Side-chain swaps in a nanobody against a YchJ family protein

The target is a YchJ family protein from Actinomycetes, possibly a single domain of it: MPATTAEALMRSRFTAYVLGDEDHLFRSWHPRTRPPGPYCHPGTRWTRLEIHEVVEAGAPTGAGLPGPGEAIVDFTAHCTTSDMRGRPVGDALHERSLFRRRGGRWVYVEAVGDDSRGRRG

The starting nanobody, numbered sequentially along its chain, is: QVQLQESGGGLVQAGGSLRLSCTTSGLVSSIRELSWFRQAPGEEREFVGAIYLLGGSTDYADSVKGRFTISRDNAKNTFYLQMNSLKTEDTAVYYCAARAMGPSFGIPGSDYWGQGTQVTVSS

Predicted starting complex, target first:
Amino acid sequence: MPATTAEALMRSRFTAYVLGDEDHLFRSWHPRTRPPGPYCHPGTRWTRLEIHEVVEAGAPTGAGLPGPGEAIVDFTAHCTTSDMRGRPVGDALHERSLFRRRGGRWVYVEAVGDDSRGRRG
Amino acid sequence: QVQLQESGGGLVQAGGSLRLSCTTSGLVSSIRELSWFRQAPGEEREFVGAIYLLGGSTDYADSVKGRFTISRDNAKNTFYLQMNSLKTEDTAVYYCAARAMGPSFGIPGSDYWGQGTQVTVSS
């Protein structure tokens, strides 16, 4: 079932990371920016998604806002991973993610505005 | 990529003090855990202590609690092990290590190790 909003797609992609659903991640990723798989890592258990902001187009000329058929979702995803001795520790990933409407459905494109952590969505 | 370089090792008399330094470079904003391990000849590498950068908590091996202290100077990207009341049993090569977060959801974090610095405690 295709997501009707960028937020709904982000939530479904988070669930895909929780469940190890590689196919959903592949199909919902823009082909230009999609990395080779795999996307899910068993050493990290994603536990909670916190959406801070969803920004949808307006089409402001030259602004940092998304264009028509685009949206930005600003979120923090929480996880459990391990330390160097194998003990469980909590961590979190913060990202602003660009989504684009393509052929009647939303797809994830890429992280935006993040130059400090080397991350991508 | 994260690179780690230890310094400050050397020869010290029992009861003395020494401060080790570990300078971090590369993608340092990805680091989640900084730690010290040590290895004496013929023994397995053992944990000495760690600082967890989310929250700032520290943990130490029982054999060094109360004698060793980990601290950071974020402006210098440098992480320290202050070793006091040294014993001959503390003689080892000391390694700094880092665990870094992966760059995205689907990419696991990586561990990085320095080359080690020798500490020799004489009686």

All structures and changes in binding described here are computed predictions, and none has been measured.

The first design makes the swap F105→M in the binder's CDR3 and is more likely to bind, by the model. The phenylalanine sits in a hydrophobic pocket lined by target M10, F14, Y17, W46, F75, A77 and L93. Methionine reaches all of these except M10. Nearby, binder M101 gains contact with target A92, and the backbone of binder G106 forms a hydrogen bond to target Y17. A flexible chain may fill the pocket while letting the loop settle better than a rigid ring does. This design becomes the template, the sequence on which further swaps are made.

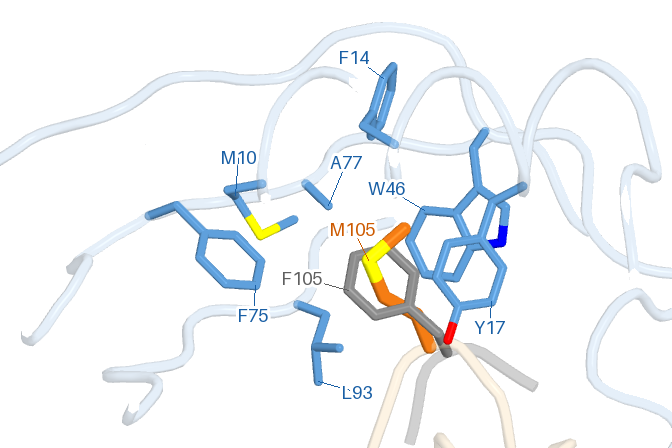
F105→M among target M10, F14, Y17, W46, F75, A77 and L93, with the old side chain gray, the new one orange and target residues blue. Dashes in these pictures mark polar contacts in a single prediction; the text follows the consensus of the predictions, so the two can differ.

With S104→T, one position earlier in CDR3, the modelled interaction gets stronger. Serine only grazes target L93 and E95, whereas threonine rests against target W29 and hydrogen-bonds to target E95 and Y108. Its added methyl group plausibly supplies nonpolar contact and helps orient the hydroxyl. The swap joins M105 in the template.

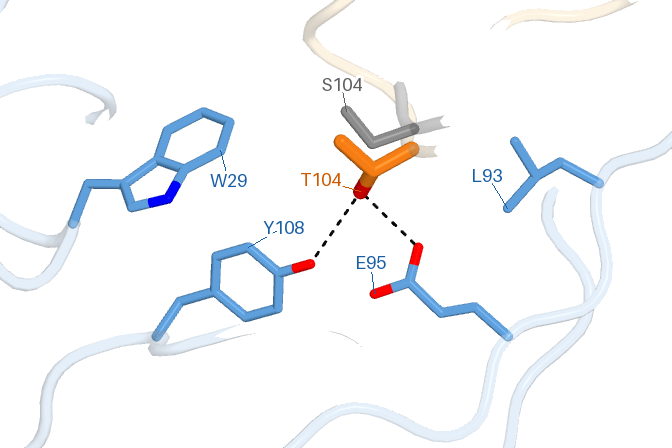
S104→T with target W29, L93, E95 and Y108.

E33→W in CDR1 is predicted to be deleterious. The glutamate lies close to the like charge of target D83, but it also hydrogen-bonds to the backbone of target M84. Tryptophan touches both residues and loses that bond. Binder Y52 also gives up its contacts with target D83 and R85, bonding instead to the backbone of target G90. The disturbed polar network probably costs more than relieving the charge repulsion gains, and E33 stays.

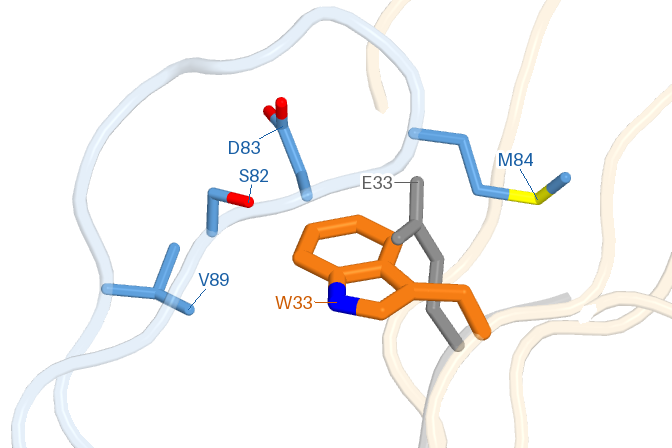
E33→W beside target S82, D83, M84 and V89.

The next design, S29→N in CDR1, is predicted to be neutral. The serine hydrogen-bonds to target R117, while asparagine finds no lasting partner. That bond, to a residue near the end of the target chain, appears to contribute little. The template is unchanged.

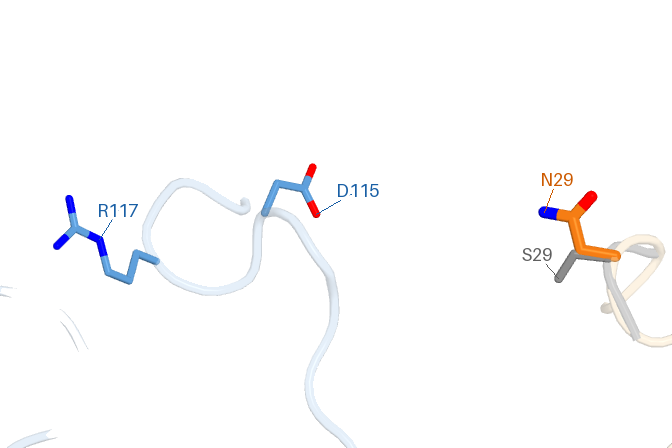
S29→N near target D115 and R117.

G102→E in CDR3 makes the nanobody less likely to bind, by the model. Both residues merely brush target L93, so the differences lie elsewhere in the loop. Binder M101 loses contact with target A92, and the hydrogen bond to target Y17 shifts from the backbone of binder G106 to that of M105. Glycine may permit a loop shape that glutamate disfavors, and it is retained.

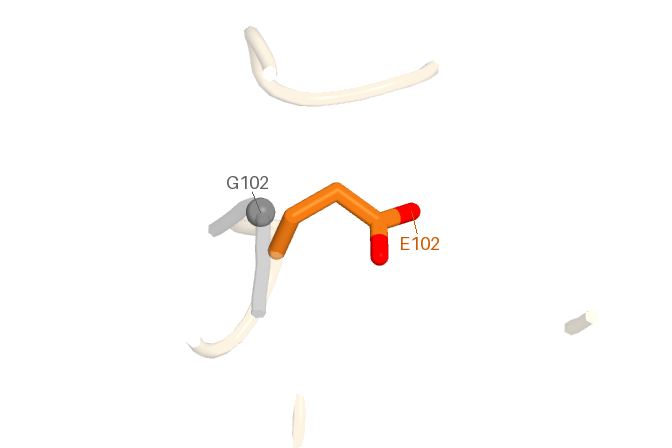
G102→E, with no target residue close enough to be drawn.

For Y52→W in CDR2, the modelled interaction stays about the same. Tyrosine lies against target D83 and hydrogen-bonds to it and to target R85. Tryptophan makes neither bond and leans on target V89 and D91 instead. One set of contacts may offset the other, or neither may matter much. The template keeps Y52.

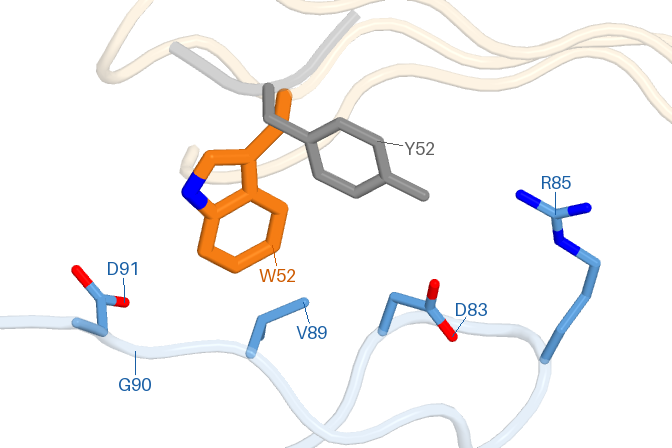
Y52→W with target D83, R85, V89, G90 and D91.

P103→E in CDR3 is predicted to be neutral. Proline has only marginal contact with target L93 and E95. Glutamate is similar and also comes near target R119, but forms no salt bridge with it. Neither the proline ring nor the added charge seems decisive, and the swap is not carried forward.

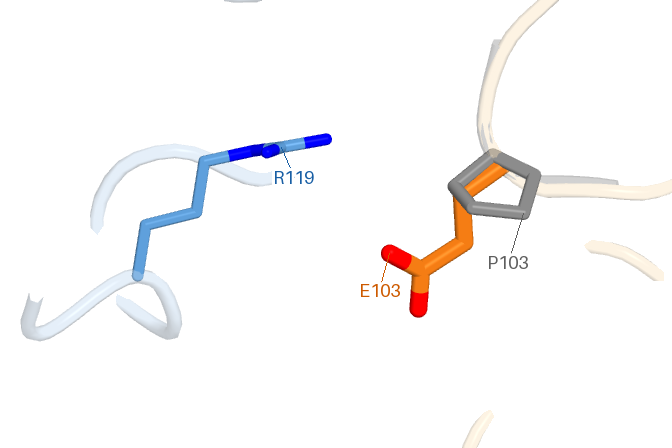
P103→E near target R119.

Returning to CDR2, Y52→L leaves the nanobody about as likely to bind, by the model. Leucine cannot make the tyrosine's hydrogen bonds to target D83 and R85, and it only skims target V89. Since it offers almost nothing in exchange, this result and the tryptophan design together suggest that those bonds are dispensable. Y52 remains in the template.

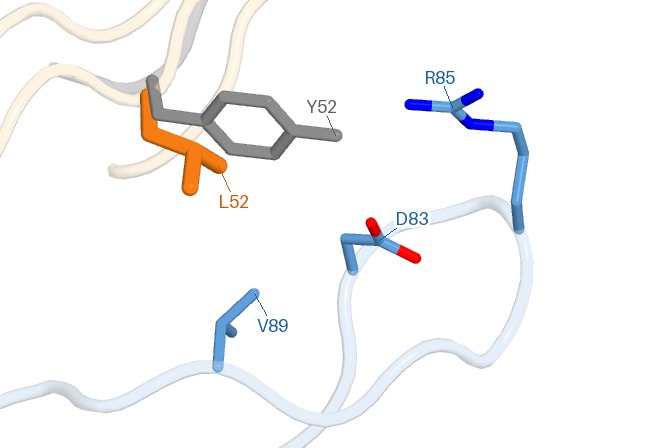
Y52→L with target D83, R85 and V89.

The modelled interaction gets weaker with M105→I in CDR3. Isoleucine keeps contact with target F14, Y17 and W46 but no longer reaches target F75 and A77. Binder M101 also loses target A92, and binder T104 loses its contact with target W29. Isoleucine is hydrophobic, but it is shorter than methionine and branches next to the backbone, so it probably fills the pocket less well. M105 stays.

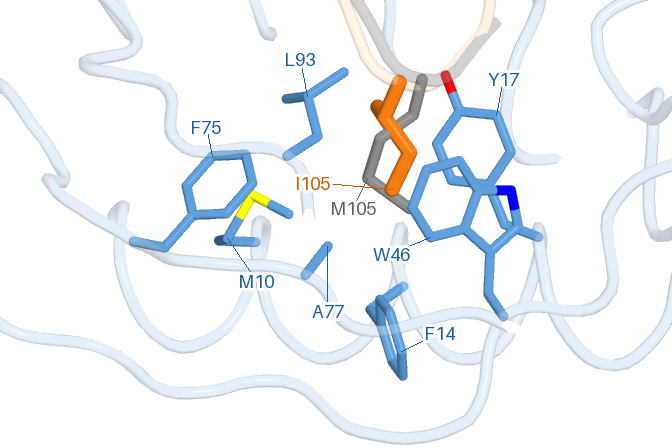
M105→I among target M10, F14, Y17, W46, F75, A77 and L93.

At the same position, M105→W is predicted to be strongly deleterious. Tryptophan loses target F14 but touches target M10, Y17, W46, F75, A77, L93 and G121. It also hydrogen-bonds to target E95 and, backbone to backbone, to target R120. Elsewhere, binder Y52, T104 and G106 gain contacts, while binder R99 loses a hydrogen bond to target S82 and binder M101 separates from target D91 and A92. The bulky ring seems to fit only by rearranging the interface, which the new contacts do not repay. Methionine is kept, and its advantage over phenylalanine, isoleucine and tryptophan points to a need for both reach and flexibility.

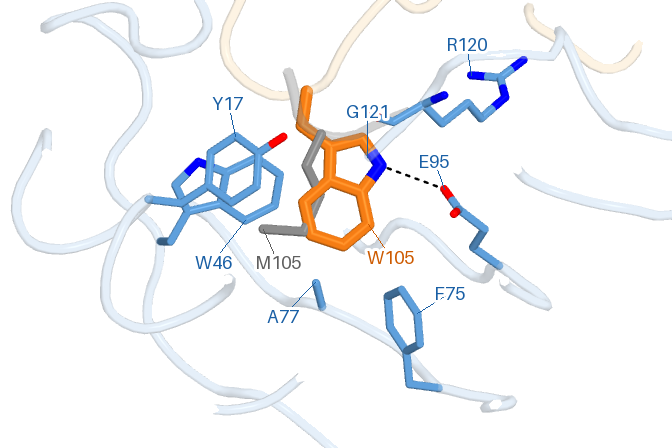
M105→W with target Y17, W46, F75, A77, E95, R120 and G121.

D59→S in CDR2 produces no clear change in the modelled interaction. Aspartate forms salt bridges with target R85 and R87, whereas serine keeps only a hydrogen bond to R85. Surface salt bridges compete with water and often yield little net benefit, which may be the case here. The template retains D59.

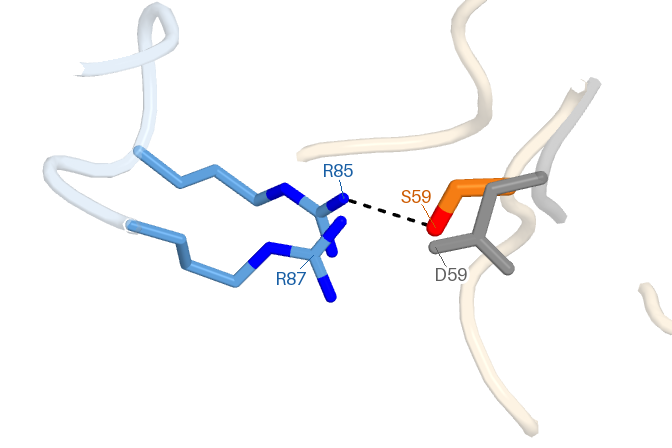
D59→S beside target R85 and R87.

A design with V28→L in CDR1 is predicted to be neutral. Neither valine nor leucine holds a persistent contact with the target, so the larger side chain apparently has nothing to bury itself against. The swap is not adopted.

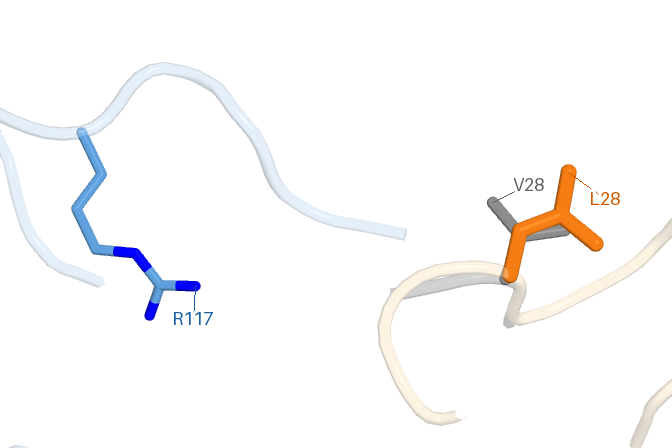
V28→L near target R117.

With E33→Y in CDR1, the nanobody is less likely to bind, by the model. Tyrosine still touches target D83 but loses target M84, including the hydrogen bond to its backbone. Binder R99 also loses a hydrogen bond to target S82 and its hold on target D83. Both aromatic replacements thus remove the bond to M84 and disturb a neighboring binder residue. The lost bond, the added bulk or both could be responsible, and E33 is kept.

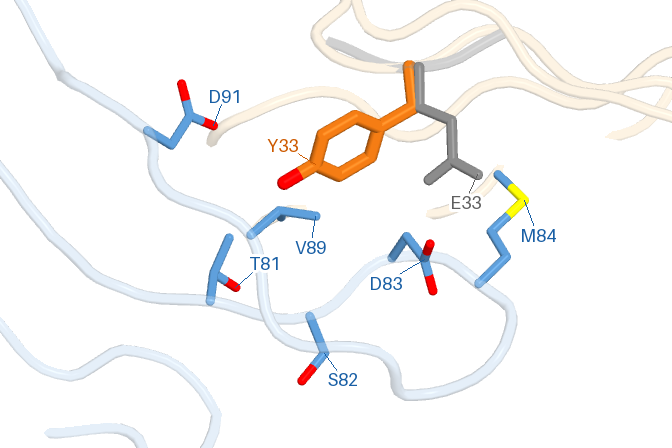
E33→Y with target T81, S82, D83, M84, V89 and D91.

Under L27→K, also in CDR1, the modelled interaction is essentially unchanged. Leucine lies against target R117, and lysine makes no stable contact. As with binder S29, losing touch with R117 appears to cost little. L27 stays in the template.

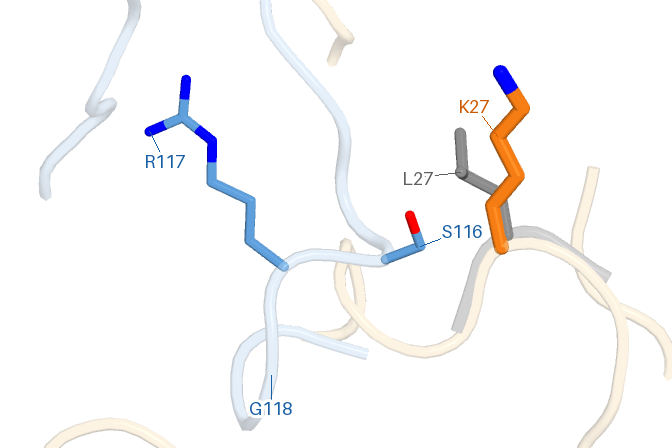
L27→K near target S116, R117 and G118.

V28→T in CDR1 is predicted to be neutral. Threonine resembles valine in shape, with a hydroxyl in place of a methyl group, and neither engages the target consistently. The position seems indifferent to modest changes in size or polarity, and valine remains.

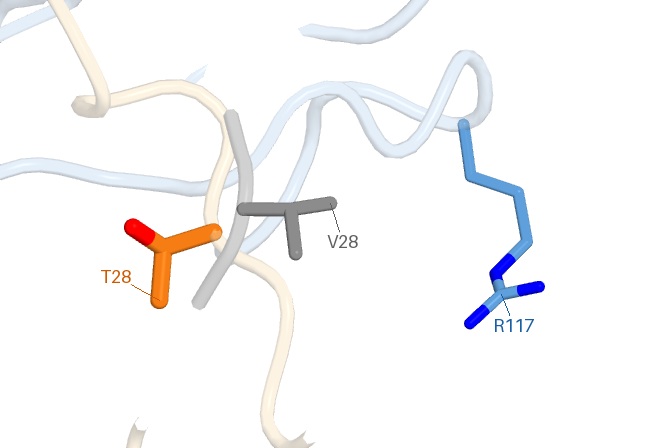
V28→T near target R117.

After R32→L in CDR1, the nanobody is about equally likely to bind, by the model. Arginine forms a salt bridge with target D91 and a hydrogen bond to the backbone of target A92. Leucine keeps only nonpolar contact with D91. Binder R99, however, leaves its hydrogen bonds to target S82 and D83, forming a salt bridge with D91 and a hydrogen bond to target T81. This exchange of partners may compensate for the missing arginine. The template keeps R32.

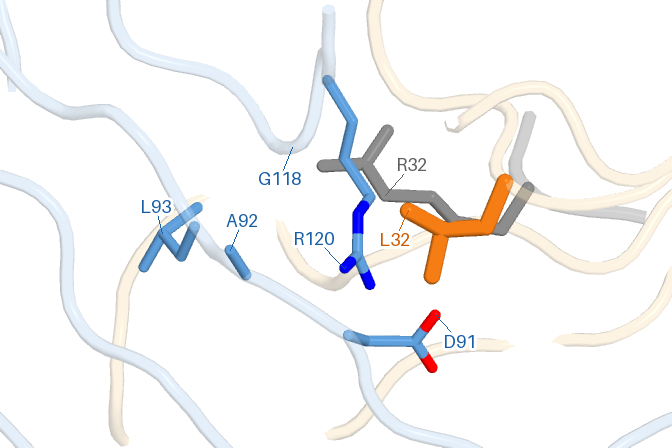
R32→L with target D91, A92, L93, G118 and R120.

G106→D in CDR3 is predicted to be beneficial. Glycine interacts through its backbone, hydrogen-bonding to target Y17 and H41. Aspartate keeps the bond to H41, drops the one to Y17, and lays its side chain against target Y17, W29 and Y39. Binder T104 meanwhile loses its contact with target W29 and its hydrogen bonds to target E95 and Y108. The gain probably comes from occupying space that glycine leaves empty among the aromatic rings. No salt bridge appears, so the contacts do not show whether the charge itself helps. The swap enters the template.

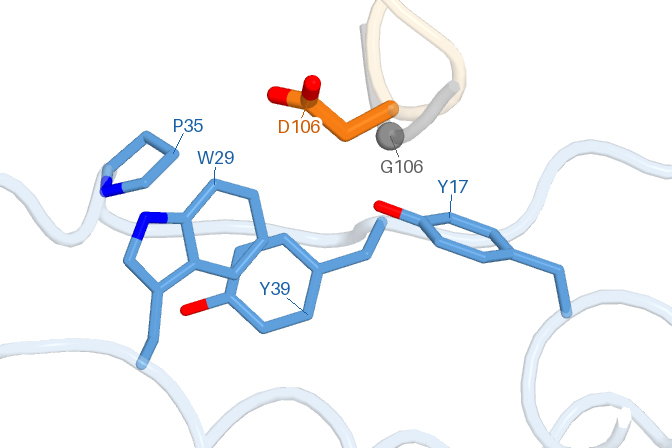
G106→D beside target Y17, W29, P35 and Y39.

The best design overall carries S104→T + F105→M + G106→D. By the model it is much more likely to bind than the starting nanobody, and its interface is predicted with confidence. Its sequence is: QVQLQESGGGLVQAGGSLRLSCTTSGLVSSIRELSWFRQAPGEEREFVGAIYLLGGSTDYADSVKGRFTISRDNAKNTFYLQMNSLKTEDTAVYYCAARAMGPTMDIPGSDYWGQGTQVTVSS

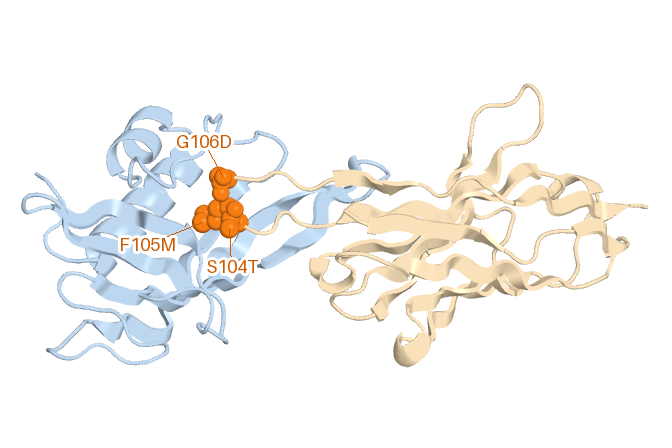
The final complex, with the target pale blue, the binder pale orange and the side chains that differ from the start shown as orange spheres.

For this target, the predictions favor a CDR3 fitted closely to the hydrophobic pocket and its rim. Binder position 105 does best with a long, flexible, unbranched methionine reaching target F14, Y17, W46, F75, A77 and L93. Phenylalanine and isoleucine are less favorable, and tryptophan is the main residue to avoid. At binder position 106, aspartate against target Y17, W29 and Y39 is preferred to glycine. Threonine is preferred to serine at 104, although that comparison predates D106, which displaces the threonine's contacts. Glycine at 102 is favored over glutamate.

The other main contact area centers on target D83 and M84, with binder F37, A97, R99, D111 and W113 surrounding the methionine; these positions are untested. Here the predictions favor keeping binder E33, with its hydrogen bond to the M84 backbone, and avoiding large aromatic replacements despite the nearby like charge. Binder positions 27, 28, 29, 32, 52, 59 and 103 tolerate the individual swaps tried, even where a hydrogen bond or salt bridge is lost, but none offers a predicted gain in binding.